Minibinder variants against a Rhodospirillales SAM-dependent methyltransferase

Target sequence: MNIDNFIKPSAWVTRFAPLIKAGGKVLDLASGNGRHSVYMKNLGFDVTAIDRDHSAFCQDHENIELLETDLENQKSWILEGYRFDGIVITNYLFRPLFPHIINSLGKNGVLIYETFCRGNEIFGKPRSPHYLLNSGELFFTFCKDLRVIAYEEGIFGKRNKSAKQRICAVNGALPPIPTSSAEN

Starting binder: MRFRFDKHYYTIFLTYPENDGDDRRYFEIEFYDPDDDGLRVYARRYTSDYEDLVRIMRAFFEDGEFVADVD

Co-folded model of the target and the binder:
């Protein structure tokens, strides 16, 4: 793994991180090597990172709460009672967690989620339908319980193509329009 | 946000744009032409109503129906 890939956060995550309440609590779900946990910590968030295996987690995890557990072999939600101002999920899909993700967002909490969808199997891994979102799945999973702010679905990349869905949604009212110039 | 199209795939791009000095919020739903190198919006629709957004997306994903705005 080259160093740039290891430390570089997703553009989707960096785009929507500013919507999360400043200094708030952020969950990095299926955190992997911790690139988003470190990014969020450096923005001043109180970060919890959860993954089944933190052995690849970067050494710069001071002041990040690391929770090591198998999310796919739980009889109950390990984070019951936690409420987060932001939840970040990248490159991970386990559908039984969807209700728990929704219920773990505090008031005005922000979900930032991107992962692979149908169509990716011709480009590379993952190829199994168990790890691929169906058409529109993130939108319809979250649009009733949350408010969708942004959504995209399609083929991304120029040389290293992938099929993905990306969503940003809030648990509450749509965010206010800034009083100064808004970025598009 | 813009996508690059592949010949055999389509993309949906929607966002909640923020307008300076405008209290009205609206959604921009965009489709990119998969046969035009993904450089041009194939179809576009606007709505300021969240329930209308959900209805539009459901018609598209479930029924294959999308009525684009003229401009």
């Amino acid at each position: 793994m080259n160093i740039d890939n290891f430390i570089k956060p997703s553009a989707w995550v960096t785009r929507f991180a500013p919507l999360i309440k400043a200094g708030g609590k952020v969950l990095d779900l299926a955190s992997g090597n911790g690139r988003h946990s470190v990014y969020m910590k450096n923005l001043g968030f109180d970060v919890t990172a959860i993954d089944r295996d933190h052995s690849a987690f970067c050494q710069d995890h001071e002041n990040i709460e690391l929770l090591e557990t198998d999310l796919e072999n739980q009889k109950s939600w390990i984070l019951e009672g936690y409420r987060f101002d932001g939840i970040v999920i990248t490159n991970y899909l386990f559908r039984p967690l969807f209700p728990h993700i929704i219920n773990s967002l505090g008031k005005n909490g922000v979900l930032i989620y991107e992962t692979f969808c149908r169509g990716n199997e011709i480009f590379g891994k993952p190829r199994s339908p168990h790890y691929l979102l169906n058409s529109g799945e993130l939108f319809f999973t979250f649009c009733k319980d949350l408010r969708v702010i942004a959504y995209e679905e399609g083929i991304f990349g120029k040389r290293n193509k992938s099929a993905k869905q990306r969503i940003c949604a809030v648990n509450g009212a749509l965010p206010p329009i800034p009083t100064s110039s808004a970025e598009n | 946000m813009r996508f690059r199209f592949d010949k055999h795939y389509y993309t949906i791009f929607l966002t909640y744009p923020e307008n300076d000095g405008d209290d009205r919020r609206y959604f921009e739903i965009e489709f990119y032409d998969p046969d035009d190198d993904g450089l041009r919006v194939y179809a576009r629709r606007y709505t300021s109503d969240y329930e209308d957004l959900v209805r539009i997306m459901r018609a598209f994903f479930e029924d294959g129906e999308f009525v684009a705005d003229v401009d």

Every structure and every effect on binding described here came from computation, not experiment.

The first variant had phenylalanine in place of binder Leu53 and glycine in place of Arg58, and predicted binding went down. Phe53 still lay against target Phe139, but glycine gave up nearly all of arginine's packing on target Phe140. Binder Leu14 also lost its backbone hydrogen bond to target Tyr151. Glycine tends to loosen helices, which may have contributed.

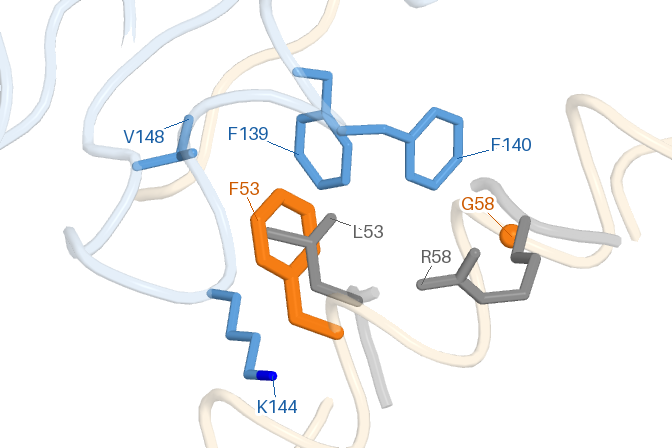
Phe53 and Gly58 near target Phe139 and Phe140, with old side chains gray, new ones orange and target residues blue. Here and below, any dashes link polar atoms that lie close in one sampled model; the text counts only contacts that most of the models share.

With threonine in place of binder Tyr9 and tyrosine in place of Phe61, the complex was predicted to form more readily. Loop position 9 hardly engaged the target either way. On the helix, Tyr61 kept the ring's contacts with target Ser135, Gly136, Phe140 and Glu153 and added a hydrogen bond to Glu153, a plausible source of the gain. This variant became the template.

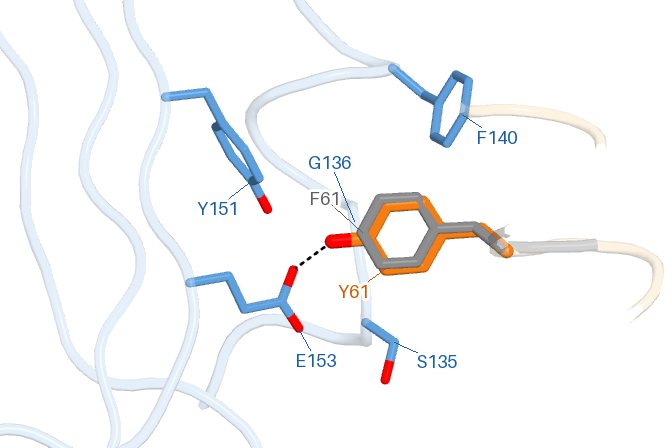
Tyrosine in place of Phe61, with target Ser135, Gly136, Phe140 and Glu153.

Alanine in place of binder Thr15 and arginine in place of Tyr50 appeared in the model to impair binding. Tyr50 had packed against target Arg147 and Val148 and hydrogen-bonded to the backbone of Cys143, Leu146 and Val148. Arginine bonded to the backbone of target Cys143 and Lys144, but lost the packing and put a positive charge beside Arg147, probably a poor trade. Position 15 made only glancing contact.

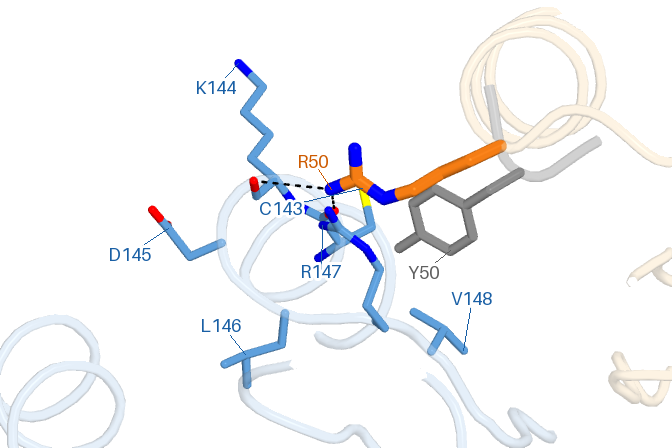
Arginine in place of Tyr50, with target Cys143, Lys144, Arg147 and Val148.

Isoleucine in place of binder Phe13, glutamate in place of Thr15 and leucine in place of Tyr16 likely left binding about the same. All three sat on the first strand. Glu15 formed a salt bridge with target Arg15, Ile13 kept target Glu152 but lost Phe156, and Leu16 preserved tyrosine's contacts with target Ile149 and Ile177. Gains and losses may have cancelled, and the template was kept.

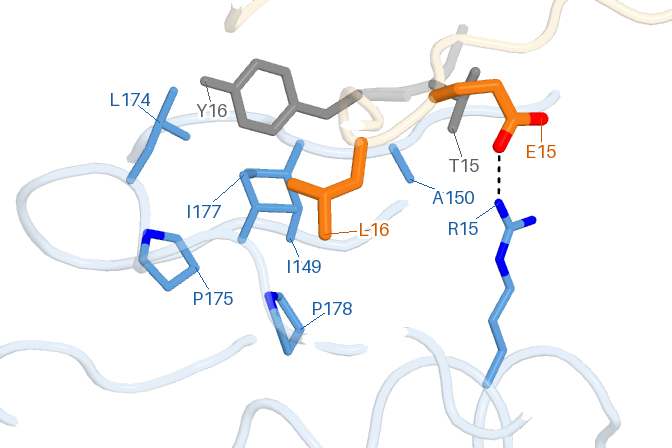
Leu16 and Glu15, with target Arg15, Ile149 and Ile177.

For lysine in place of binder Ile12, glycine in place of Asn19 and methionine in place of Phe27, predicted binding was lower. The binder shifted, and position 12 lost its backbone hydrogen bond to target Glu153, resting on Glu152 instead. On the second strand, Met27 abandoned phenylalanine's hydrophobic contacts with target Ile149 and Leu174. Either loss could have mattered more than the swap at peripheral position 19.

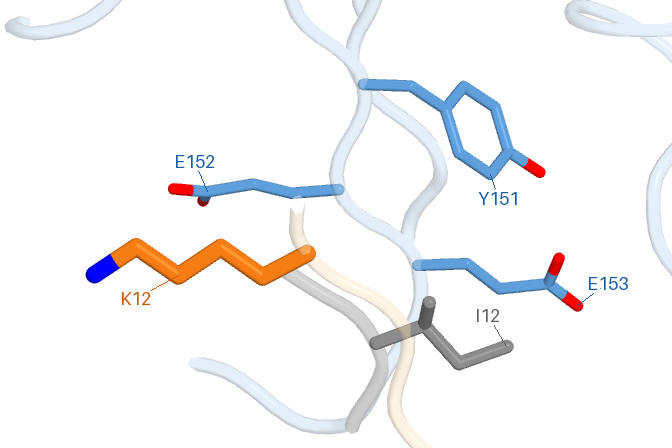
Lysine in place of Ile12, with target Tyr151, Glu152 and Glu153.

A variant with isoleucine in place of both Arg25 and Arg58 saw computed binding fall. Binder Arg25 had reached from the second strand to hydrogen-bond with the backbone of target Leu174 and Pro175, which a short, nonpolar side chain cannot do. Ile58 still packed on target Phe140, so position 25 seemed the likelier cause.

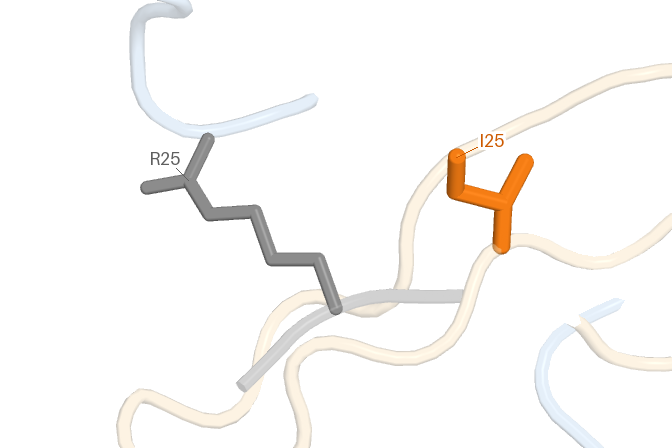
Isoleucine in place of Arg25, with the old binder laid onto the new pose and no target residue near enough to draw.

Given isoleucine in place of binder Leu53 and histidine in place of Tyr61, the complex was expected to form about as readily. Ile53 stayed on target Phe139. His61 kept most of the ring packing and exchanged the hydrogen bond to target Glu153 for one to Ser135, perhaps compensating as the binder shifted. Neither swap was carried forward.

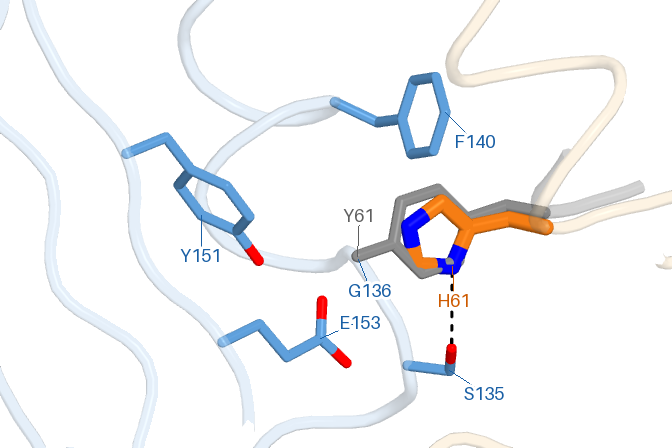
Histidine in place of Tyr61, with target Ser135, Gly136, Phe140 and Glu153.

Asparagine in place of binder Thr11, proline in place of Asp20 and glutamine in place of Glu28 appeared to enhance modelled binding. Asn11 kept threonine's contact with target Gly154, added packing on Phe156 and hydrogen-bonded to the backbone of Ile155. Its amide may have secured this end of the first strand, although the other swaps, which made no lasting target contact, could have helped indirectly. All three entered the template.

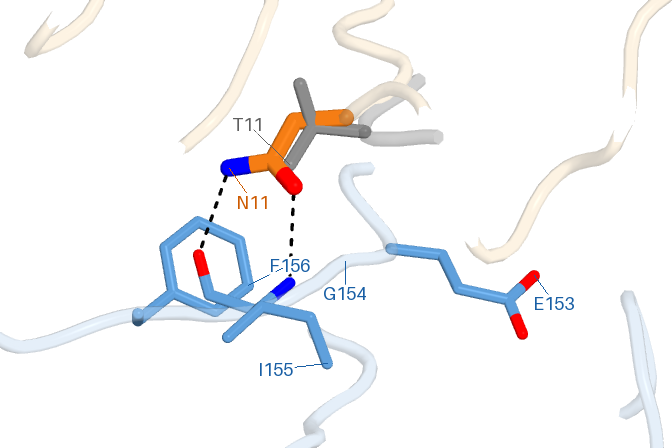
Asparagine in place of Thr11, with target Gly154, Ile155 and Phe156.

The forecast for asparagine in place of binder Ile12 and phenylalanine in place of Leu14 was worse binding. The original residues had paired, backbone to backbone, with target Glu153 and Tyr151, and Leu14 had packed on Phe139. These contacts vanished as the binder moved. Asparagine's weak preference for strands or phenylalanine's bulk could have upset the pairing.

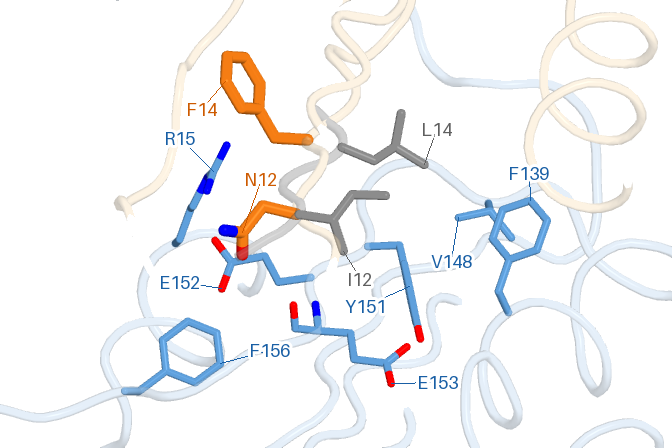
Phe14 and Asn12, with target Phe139, Tyr151 and Glu153.

With methionine in place of binder Asp23, glutamine in place of Arg24 and glutamate in place of Asp37, computed binding was lower. Among these loop residues, only Asp23 had packed against the target, at Pro178, and Met23 merely grazed Ile177. Binder Tyr16 also lost its backbone bond to target Ile149, though Arg25 gained hydrogen bonds. The contacts offered no clear explanation.

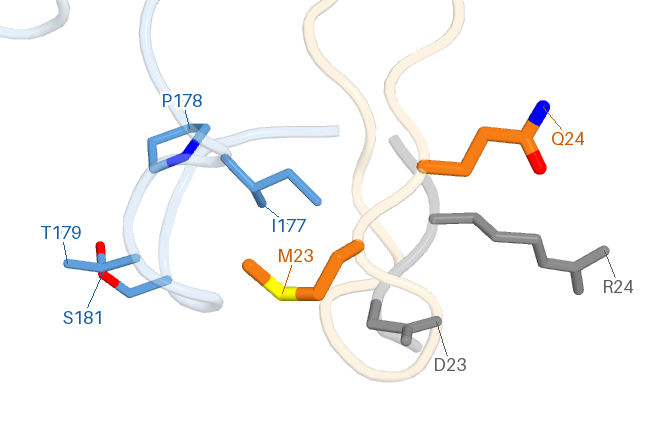
Met23 and Gln24, with target Ile177 and Pro178.

For alanine in place of binder Ile12 and leucine in place of Arg25, predicted binding dropped. Ala12 kept the backbone bond to target Glu153 but lost the packing against it, while Leu25 gave up arginine's contact with target Ile177. The binder shifted, suggesting that the backbone bond needed support from side chains.

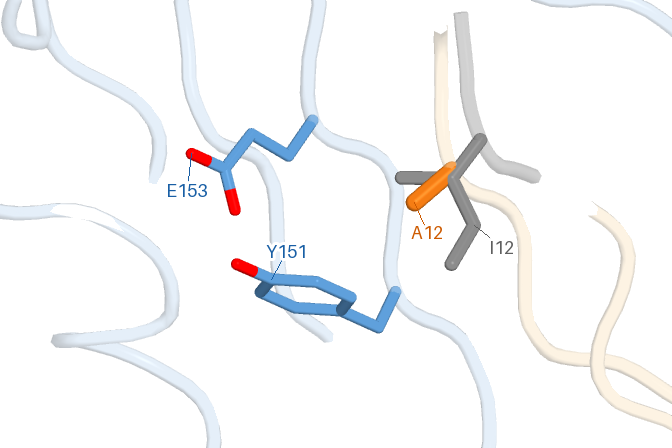
Alanine in place of Ile12, with target Tyr151 and Glu153.

When the binder carried glutamine in place of Leu14, serine in place of Thr15 and glutamate in place of Arg25, the complex was predicted to form less readily. Gln14 left target Phe139 and Tyr151 and paired with Ile149 instead, as though the strand had slipped, and Ser15 made no stable contact. Glu25 found a salt bridge with target Arg147, apparently too little to offset the lost hydrophobic anchor and original pairing.

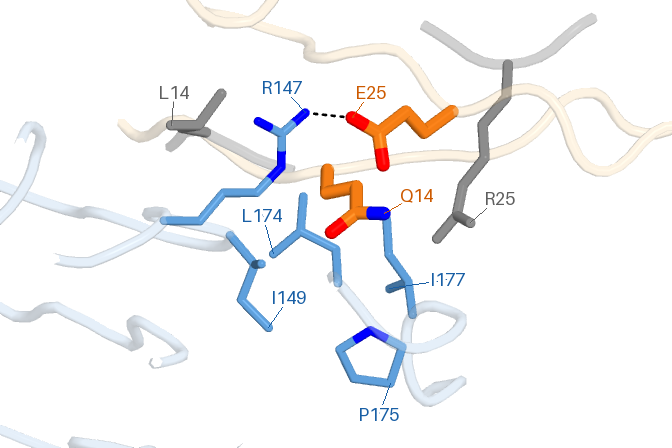
Gln14 and Glu25, with target Arg147 and Ile149 and the old binder laid onto the new pose.

Asparagine in place of binder Ser48 and leucine in place of Tyr50 were modelled as weakening binding. Loop residue Ser48 had only brushed target Ile177. Leu50, lacking tyrosine's reach and hydroxyl, lost all its packing and hydrogen bonds along target Cys143 to Val148, and the binder moved. Like the arginine variant, this pointed to a site suited to an aromatic ring with a polar tip.

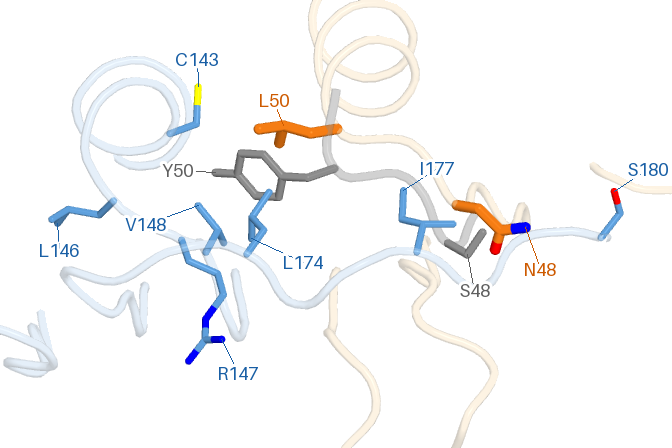
Leu50 and Asn48, with target Cys143, Leu146, Arg147 and Val148.

Tryptophan in place of binder Asn11 and isoleucine in place of Leu53 meant likely far worse binding. Trp11 left target Gly154, Ile155 and Phe156 for Glu152, and the displaced strand lost Leu14's packing on target Phe139 and Tyr16's bond to target Ile149. Ile53 still touched target Phe139 and had appeared earlier in a neutral variant, so the bulky indole was the main suspect.

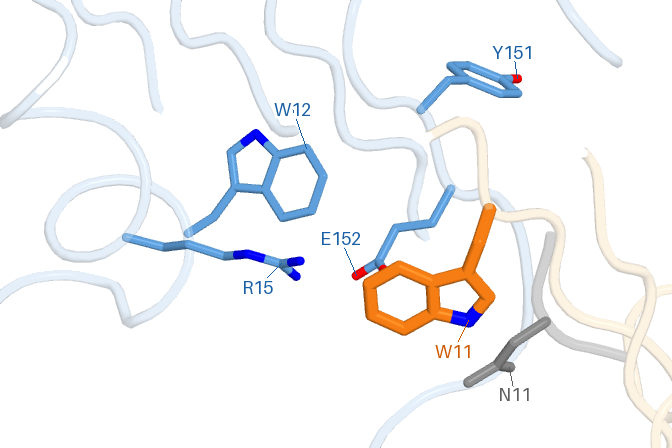
Tryptophan in place of Asn11, with target Trp12 and Glu152 and the old binder laid onto the new pose.

For isoleucine in place of binder Tyr16, leucine in place of Asp23 and valine in place of Arg25, expected binding was lower. Ile16 kept its backbone bond to target Ile149 but no longer packed on Ile149, Leu174 or Ile177. Leu23 lost target Pro178, Val25 lost target Ile177, and the binder shifted. Leucine had preserved packing at position 16, so isoleucine's shape or the accompanying swaps may have been responsible.

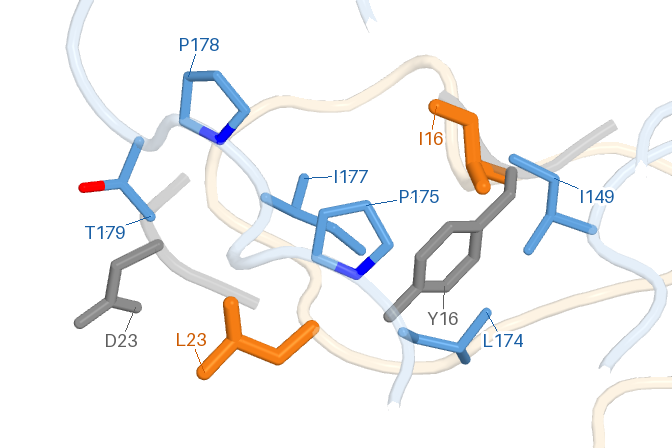
Ile16 and Leu23, with target Ile149, Leu174, Ile177 and Pro178.

With leucine in place of binder Pro17, isoleucine in place of Pro34 and lysine in place of Tyr46, predicted binding rose. None of the new strand residues held a target contact, and Pro34's packing on target Ile155 disappeared. The binder resettled, however, with Phe13 on target Trp12, Arg25 on target Pro176 and Tyr32 hydrogen-bonded to target Glu152. Removing prolines may have relaxed the sheet, but the contacts did not isolate a cause. This variant became the template.

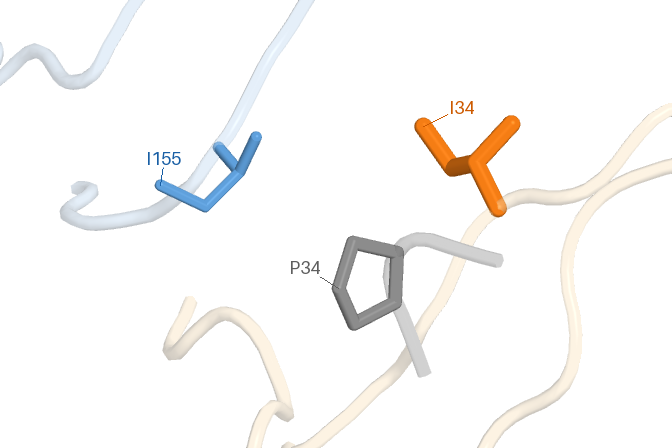
Isoleucine in place of Pro34, with target Ile155.

That template was the best design overall, with a confidently modelled interface and far better predicted binding than the start. It carried Thr9, Asn11, Leu17, Pro20, Gln28, Ile34, Lys46 and Tyr61.

Final binder: MRFRFDKHTYNIFLTYLENPGDDRRYFQIEFYDIDDDGLRVYARRKTSDYEDLVRIMRAFYEDGEFVADVD

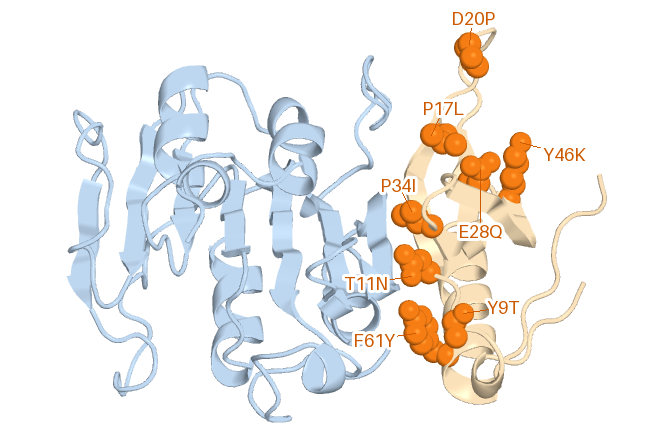
The final complex, with the target pale blue, the binder pale orange and side chains changed from the start as orange spheres.

The predictions favored a binder strand paired with target Ile149, Tyr151 and Glu153. Along it, they preferred a compact hydrogen-bonding residue at binder position 11, isoleucine at 12, leucine at 14 against target Phe139, and tyrosine or leucine at 16. On the helix, they favored Tyr50 against target Cys143 to Val148, hydrophobic side chains over target Phe139, Arg58 against target Phe140, and a polar ring at 61, tyrosine or possibly histidine. Binder Arg25 and Phe27 covered the target loop around Leu174 to Pro176.

Because swaps came in groups, individual preferences remained inferences. The predictions argued against bulk at binder position 11, glycine at 58, and the replacements tried for Ile12, Leu14, Arg25 and Tyr50. New salt bridges brought no predicted gain where packing or strand pairing was lost alongside them.